The target is the UPF0102 protein EDC28_101475 from Gammaproteobacteria.

Target sequence: MLFRLFPSKTAKGRHFEQDAERWLIKQGLSAVARNVRYRGGELDLVMRDGPLWVFVEVKYRQQQGFGGAHHAISQAQQQRLWQSARRYLAQQGLNEWDCQCRFDVMIYQGNQAPLWIKGAFDA

Starting minibinder sequence: MTYPPPRVLEVQNGETDDPLVGIARPLEPVPDDAPVVRVRVTVYDRDGRVVDTFELFRRRPRR

This is the structural model for those sequences.
């Protein structure tokens, strides 16, 4: 029986993920995978920085004027990210106790330059 | 219950190589054994102007 993840990402969300991947490659990271889906979650970008695994969450916020809304990454979303990353590494045959990984966030807001927050979640 | 210390995060503008500074400040005091801390991150440019703020959860080191 085939299980499908639903709902799918929008075309706009996929655009920002592709843009983030290209930009991070220019910063010296290597692309490994995109949109890795599991029953309970999804990994937006899987990258490498030498021996380091870098899991990147790509967030888009519409511009809401000066002072904009404070956007949170919920605890539930972060838990799903941590669990999905663990599953991904296990599928690669890696010992999760020996894996060095980092969790980064790329934030896009309107047409402004994105922000790259390194180590946002302390993996 | 105590406030964990603020943390400095490396932030980079996606159009330039100039580094920015993120300061993660706990929003509430937590027990010493709390596994996560809710924080507000404020991003500053080199002139000290606030570029962005947002909230997230940070894991605490394992005991």
């Amino acid at each position: 029986m085939l299980f499908r993840l639903f709902p799918s990402k929008t075309a706009k969300g996929r655009h920002f993920e592709q843009d983030a991947e290209r930009w991070l490659i220019k910063q010296g990271l290597s692309a490994v995978a995109r949109n890795v889906r599991y029953r309970g979650g999804e990994l937006d970008l899987v990258m490498r920085d030498g021996p380091l695994w870098v899991f990147v969450e790509v967030k888009y916020r519409q511009q809401q004027g000066f002072g904009g809304a404070h956007h949170a990454i919920s605890q539930a979303q972060q838990q799903r990210l941590w669990q999905s990353a663990r599953r991904y590494l296990a599928q690669q045959g890696l010992n999760e106790w020996d894996c060095q990984c980092r969790f980064d966030v790329m934030i896009y807001q309107g047409n402004q330059a994105p922000l790259w927050i390194k180590g946002a979640f302390d993996a | 219950m105590t406030y964990p210390p603020p943390r400095v995060l490396e932030v980079q503008n996606g159009e330039t190589d100039d580094p920015l500074v993120g300061i993660a400040r706990p929003l509430e005091p937590v027990p010493d054994d709390a596994p996560v801390v809710r924080v507000r991150v404020t991003v500053y440019d080199r002139d000290g102007r606030v570029v962005d703020t947002f909230e997230l959860f940070r894991r605490r080191p394992r005991r």

All structures and binding outcomes described here come from computation, not from experiment.

The first variant puts leucine in place of the binder's Glu10, which forms a salt bridge from strand 1 to target Lys118. The substitution is predicted to be harmful, so the starting design remains the current lead. Leucine keeps the packing and backbone hydrogen bond with Lys118, leaving the lost charge pair as the likely cause.

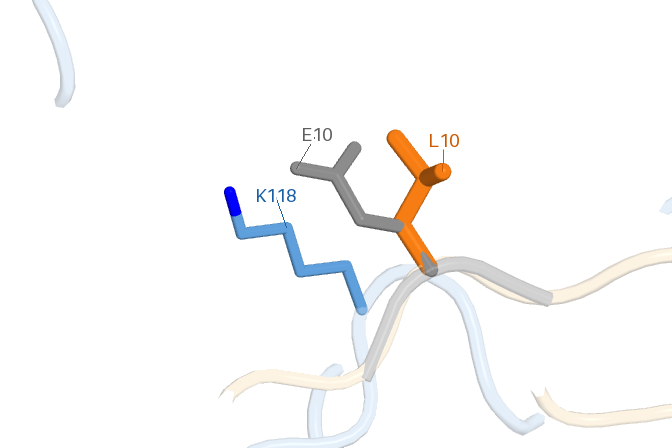
Leucine (new side chain, orange) in place of Glu10 (old side chain, gray), beside Lys118 (target, blue). Here and below, any dashes link polar atoms that lie close in one sampled model; the text goes by what most predictions agree on, which may be fewer bonds.

Next, glycine takes the place of Phe57, a strand 4 residue that rests against target Ser74 and Gln75 and hydrogen-bonds through its backbone to Gln78. This variant is predicted to bind much more weakly. It has no reliable modelled placement, perhaps because glycine both removes the ring and loosens the strand.

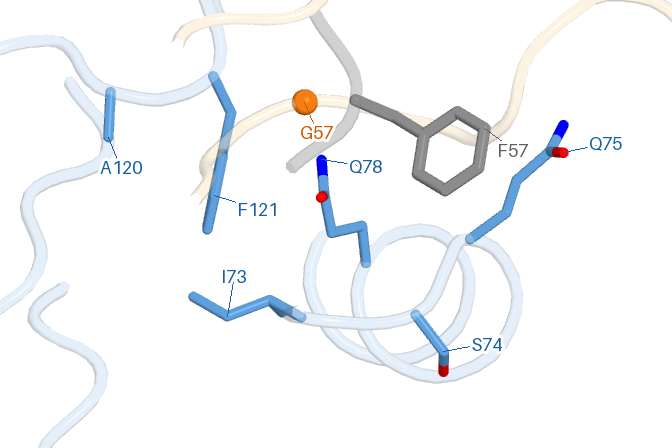
Glycine in place of Phe57, laid onto the lead's pose near target Ser74, Gln75 and Gln78.

Asparagine in place of Phe57 offers the same target patch a small polar amide. Predicted binding is far weaker. Asn57 keeps the bond to target Gln78 and adds one to the Ile73 backbone, but these apparently cannot replace the ring's packing. Binder Leu9 and Val43 also lose their contacts.

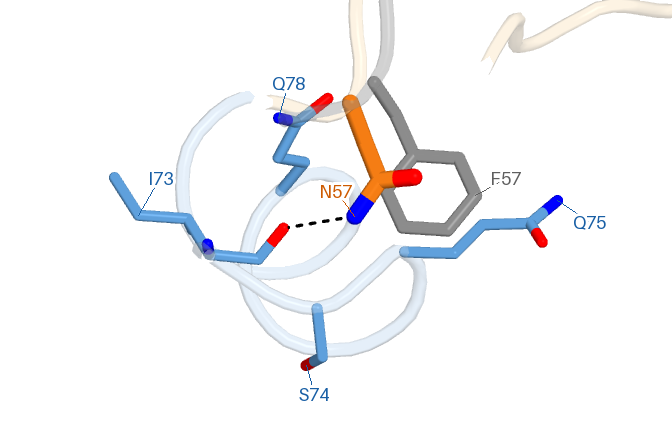
Asparagine in place of Phe57, with target Ile73, Ser74, Gln75 and Gln78.

Proline in place of Leu56 alters the neighboring strand position, which touches target Ala120 and Phe121. The change is predicted to be very harmful, and no dependable complex emerges. Proline lacks an amide hydrogen and restricts the backbone, so it probably distorts strand 4.

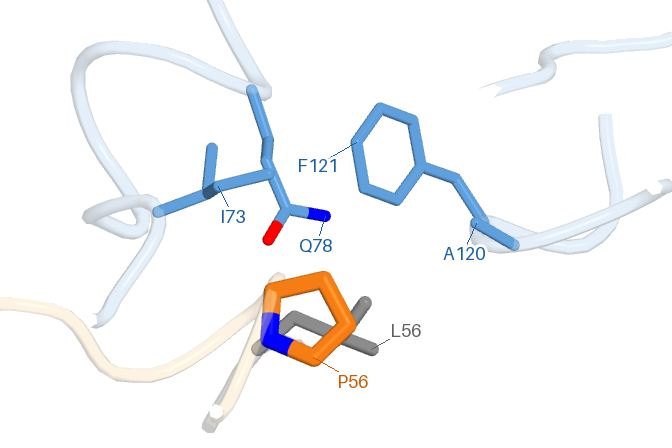
Proline in place of Leu56, laid onto the lead's pose near target Ile73, Ala120 and Phe121.

Further along strand 4, tyrosine replaces Arg58, whose side chain hydrogen-bonds to the backbone of target Gly119 and Ala120. The variant is predicted to bind more weakly. Tyrosine instead lies against target Phe121 and Ala123, which suggests that packing here is worth less than arginine's bonds to carbonyl oxygens.

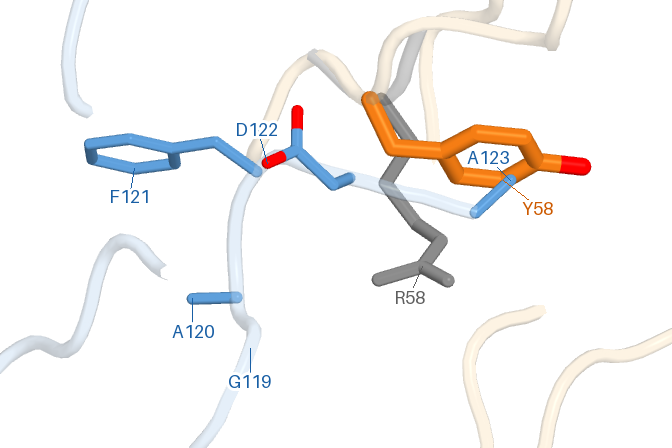
Tyrosine in place of Arg58, beside target residues Gly119 through Ala123.

Arginine in place of Phe57 brings a positive charge to the position facing target Ser74 and Gln75. This is predicted to be strongly harmful. The binder's placement becomes uncertain, and a flexible, charged chain is plausibly a poor substitute for a flat nonpolar ring.

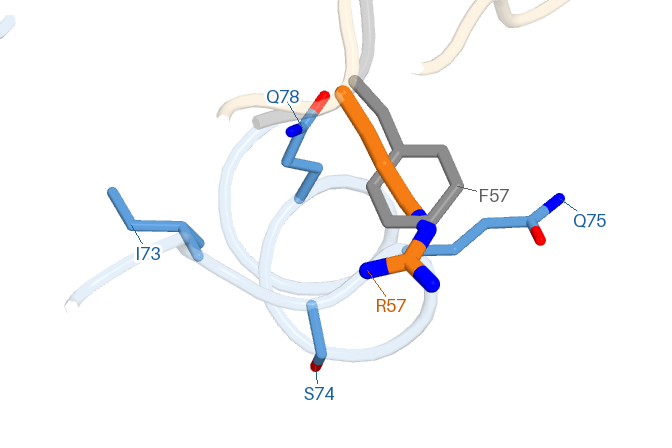
Arginine in place of Phe57, near target Ser74, Gln75 and Gln78.

In strand 1, alanine takes the place of Leu9, which leans on target Ile117. Much weaker binding is predicted. There is no trustworthy complex to inspect, but a methyl group may be too short to reach Ile117 or to support the binder's own fold.

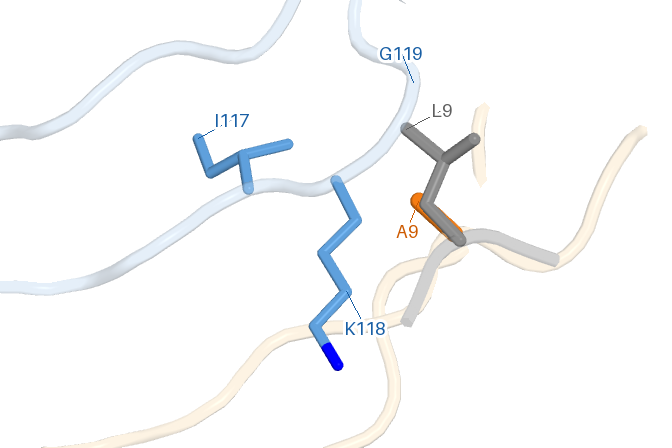
Alanine in place of Leu9, with target Ile117, Lys118 and Gly119.

One variant combines arginine in place of Glu15, alanine in place of Asp52 and glutamine in place of Leu56. In the lead, loop residue Glu15 touches target Ala113, Asp52 pairs with target Arg61 and touches Leu115, and Leu56 meets target Ala120 and Phe121. The combination is predicted to be very harmful. Arg15 gains a bond to the target's Asn111 backbone, but the salt bridge disappears and Gln56 retains only Phe121. A polar amide in a nonpolar site may be responsible, though no substitution is isolated.

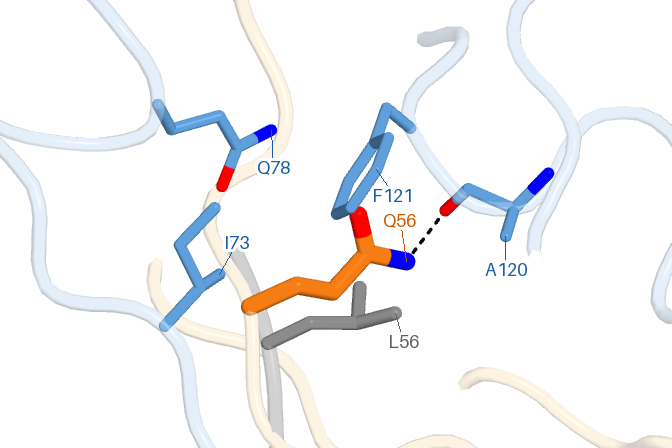
Glutamine in place of Leu56, near target Ile73, Ala120 and Phe121.

Another has lysine in place of Glu15, phenylalanine in place of Leu56 and methionine in place of Phe57, changing the partners of target Ala113, of Ala120 and Phe121, and of Ser74 and Gln75. It is predicted to bind far more weakly. Lys15 still touches Ala113, Phe56 trades Phe121 for target Ile73 and Val105, and Met57 lies against target Gln75 and Gln78. Losing the ring at 57 could explain this, but the other changes may contribute.

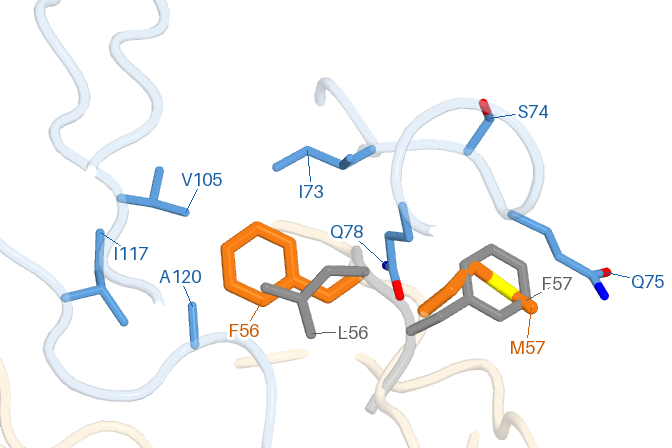
Phenylalanine in place of Leu56 and methionine in place of Phe57, with target Ile73, Gln75, Gln78 and Val105.

Lysine in place of Asp17 reverses a charge on strand 2 that only grazes target Gln27. The substitution is predicted to be harmless, with no clear gain, and is not carried forward. Lys17 merely brushes target Trp23 and Gln27, so charge seems to matter little at this rim.

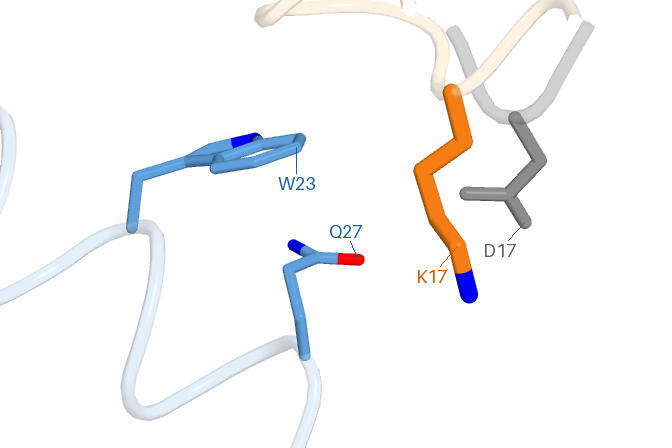
Lysine in place of Asp17, near target Trp23 and Gln27.

Valine in place of Arg58 sets a short, branched side chain where arginine bonds to target Gly119 and Ala120. Predicted binding drops sharply. Valine touches target Phe121, and binder Arg7 and Arg59 pick up target Ala123, yet these additions apparently do not repay the lost hydrogen bonds.

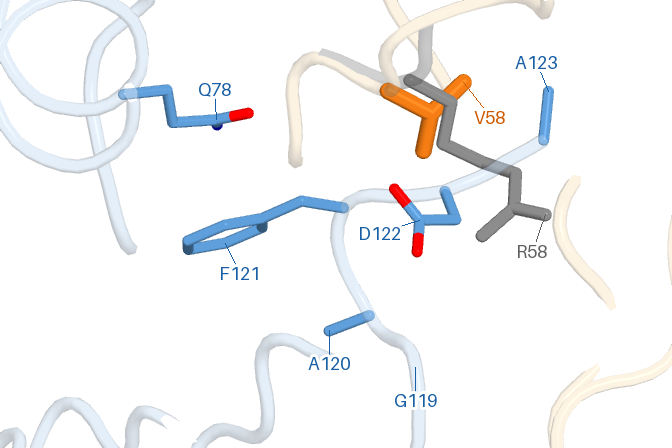
Valine in place of Arg58, beside target residues Gly119 through Ala123.

Glutamine then replaces Val11, which sits in strand 1 against target Leu115 and Ile117. This is predicted to be highly harmful. The binder adopts a different orientation in which Gln11 has no lasting target contact, probably because that hydrophobic surface cannot satisfy an amide.

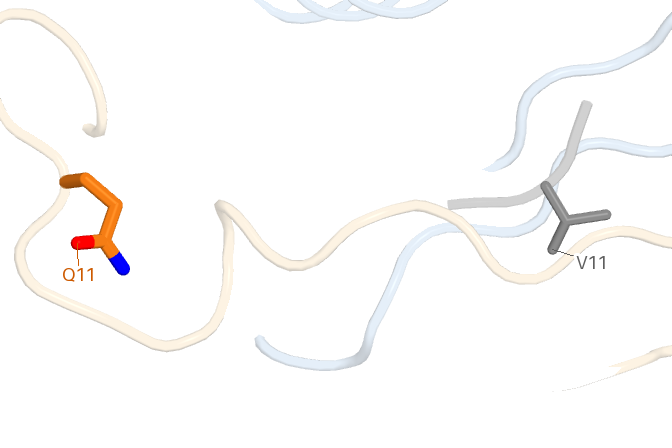
Glutamine in place of Val11, with the earlier binder laid onto the new pose and no target residue near enough to draw.

The next variant carries leucine in place of Asp17, histidine in place of Phe54 and asparagine in place of Arg58. The original residues respectively skim target Gln27, cover Ile107 and Ile117, and bond to Gly119 and Ala120. Binding is predicted to be much weaker, with no convincing docked arrangement. Greater polarity at 54 and shorter reach at 58 are both plausible causes.

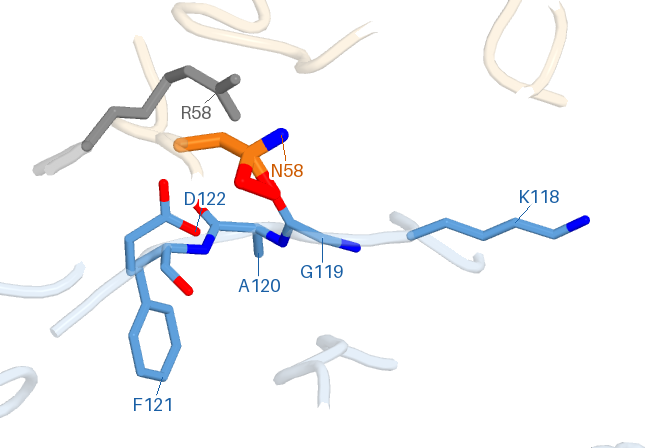
Asparagine in place of Arg58, beside target residues Lys118 through Asp122.

Valine in place of Gln12 changes a strand 1 residue that contacts target Trp23 and Trp116 and hydrogen-bonds to Gln27. The substitution is predicted to be helpful, and this variant becomes the current lead. Val12 gives up Gln27 but keeps both tryptophans and the backbone pairing with Trp116. Valine's preference for strands and its nonpolar surface probably suit this site. Elsewhere, Phe57 gains packing with target Gln78, and Arg59 a backbone bond with target Ala123.

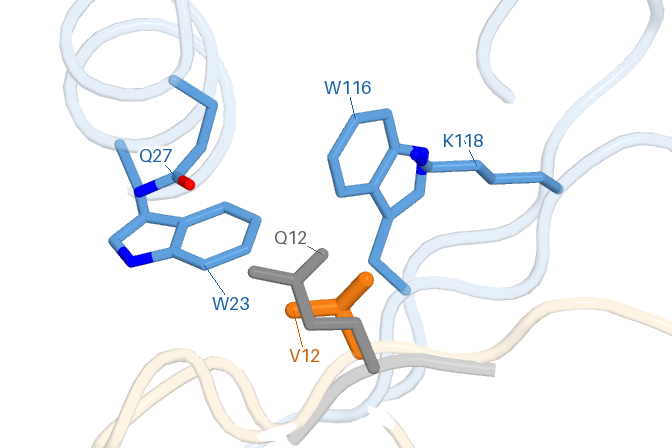
Valine in place of Gln12, with target Trp23, Gln27 and Trp116.

On this background, tryptophan takes the place of Phe54, phenylalanine of Arg58 and tyrosine of Arg59. Phe54 covers target Ile107 and Ile117, both arginines bond to the target backbone between Gly119 and Ala123, and Arg59 also lies by target Trp82 and the like-charged Arg86. The set is predicted to be very harmful. The binder shifts, Trp54 leaves Ile117 for target His71 and Ile73, and the hydrogen bonds at 58 and 59 vanish. Either the added bulk or the lost bonds could be responsible.

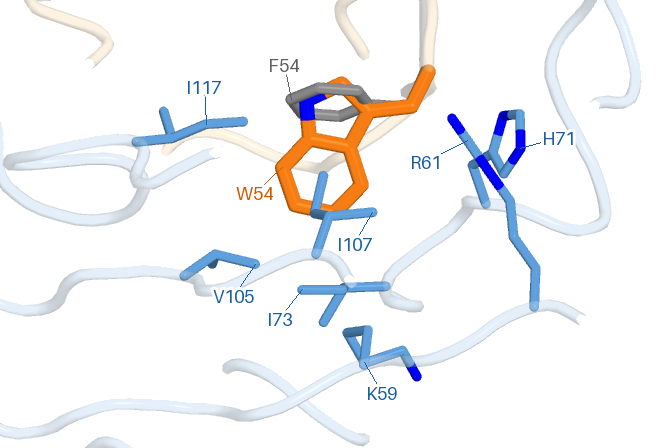
Tryptophan in place of Phe54, among target His71, Ile73, Ile107 and Ile117.

Proline in place of Gly14 is tested with tyrosine in place of Phe54 and arginine in place of Glu55. The Gly14 backbone bonds to target Trp23 and Pro114, Phe54 meets target Ile107 and Ile117, and Glu55 touches target Ala72 and pairs with the Ile73 backbone. Far weaker binding is predicted. Tyr54 keeps both isoleucines, but Pro14 exchanges hydrogen bonds for packing and Arg55 hardly reaches the target. Broken backbone pairing is a likely explanation.

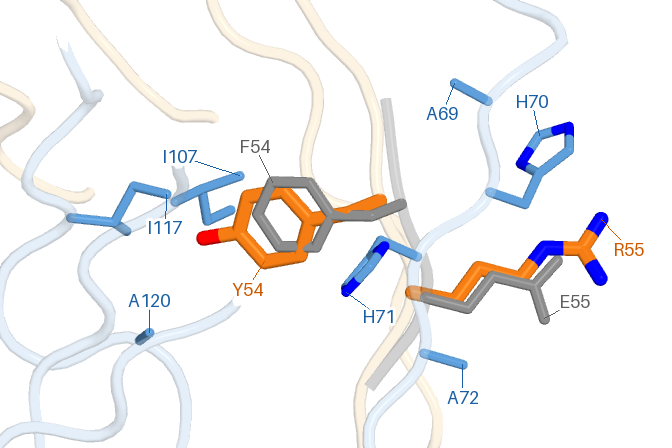
Tyrosine in place of Phe54 and arginine in place of Glu55, with target His71, Ala72, Ile107 and Ile117.

Aspartate in place of Phe57 puts a carboxylate where the ring now contacts target Ser74, Gln75 and Gln78. The variant is predicted to bind much more weakly. Asp57 bonds to the Gln75 backbone and keeps the bond to Gln78, but as with asparagine, polar contacts seem unable to make up for lost packing.

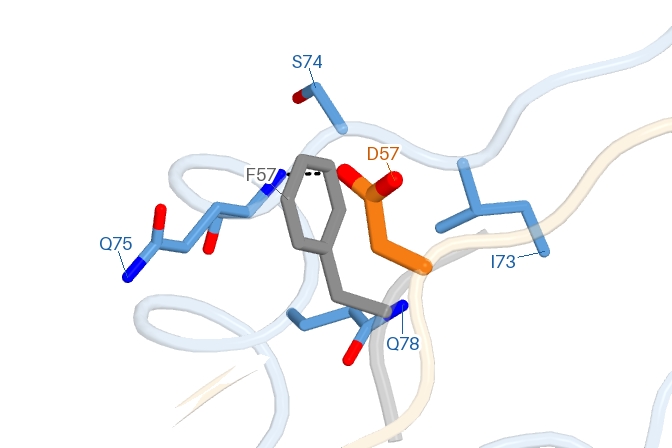
Aspartate in place of Phe57, near target Ser74, Gln75 and Gln78.

Leucine in place of Phe54 presents a smaller hydrophobic group to target Ile107 and Ile117. This variant is predicted to bind more tightly and becomes the current lead, retaining Val12. Leu54 touches the same residues, so the contacts do not explain the gain, although a branched chain may fit more easily than a ring.

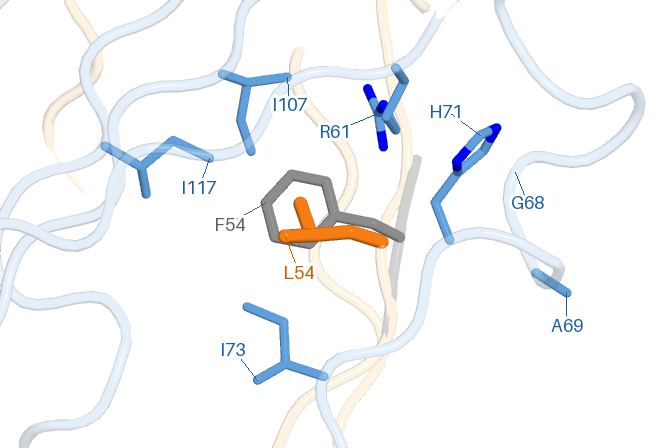
Leucine in place of Phe54, among target His71, Ile73, Ile107 and Ile117.

Arginine in place of Glu15 is then combined with glycine in place of both Asp17 and Asp52. In the lead, Glu15 touches target Ala113, Asp17 bonds to target Trp23, and Asp52 contacts target Arg61 and Leu115. Together the substitutions are predicted to be helpful, and all are kept. Arg15 holds Ala113 and bonds to the backbone of target Asn111 and Gln112. The glycines make little contact, but binder Val51 and Thr53 now pair with the backbone of target Ala69. This longer pairing may outweigh the lost salt bridge, though no single substitution can take the credit.

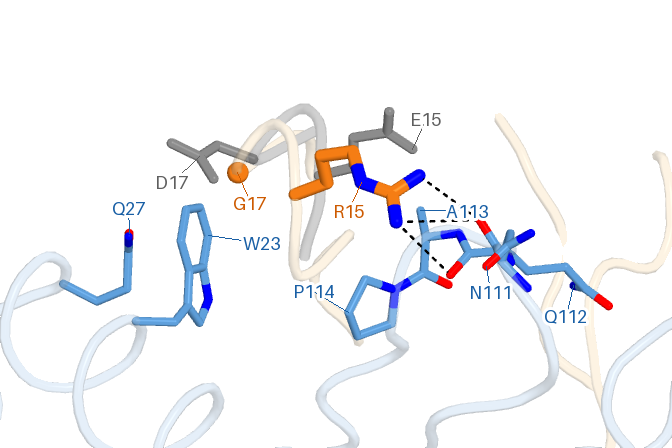
Arginine in place of Glu15 and glycine in place of Asp17, with target Trp23, Asn111, Gln112 and Ala113.

This variant, carrying Val12, Arg15, Gly17, Gly52 and Leu54, is the best of the series and is predicted to bind far more tightly than the start.

Final sequence: MTYPPPRVLEVVNGRTGDPLVGIARPLEPVPDDAPVVRVRVTVYDRDGRVVGTLELFRRRPRR

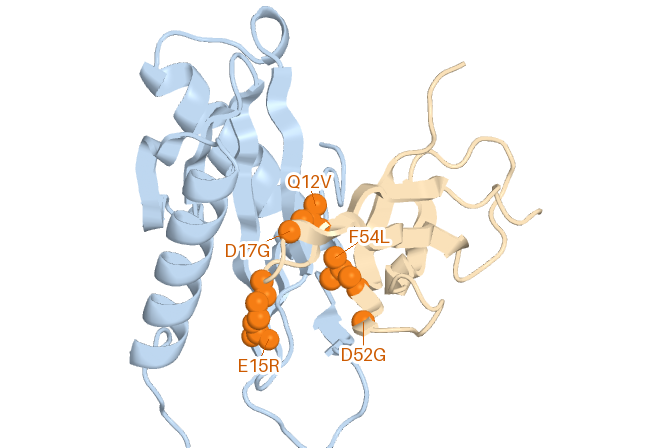
The final complex, with the target pale blue, the binder pale orange and side chains that differ from the start as orange spheres.

The predictions favor a binder that pairs backbone to backbone with this target along two stretches. Binder residues 10 to 14 follow target Lys118 to Pro114, and binder residues 51 to 55 follow target Ala69 to Ile73.

Around the first stretch, they favor hydrophobic side chains at 9, 11 and 12, glutamate at 10 opposite target Lys118, and an available backbone amide at 14. Around the second, they favor leucines at 54 and 56 against the target's nonpolar surface, phenylalanine at 57 over target Ser74 and Gln75, and arginine at 58 to reach the backbone of target Gly119 and Ala120. Arginine at 15 and glycines at 17 and 52 are supported only as a group.

The changes predicted to weaken binding, and so to be avoided, are shortening Leu9 to alanine, removing the charge at 10, making position 11 polar, placing proline in strand 4, and giving up either the ring at 57 or the arginine at 58.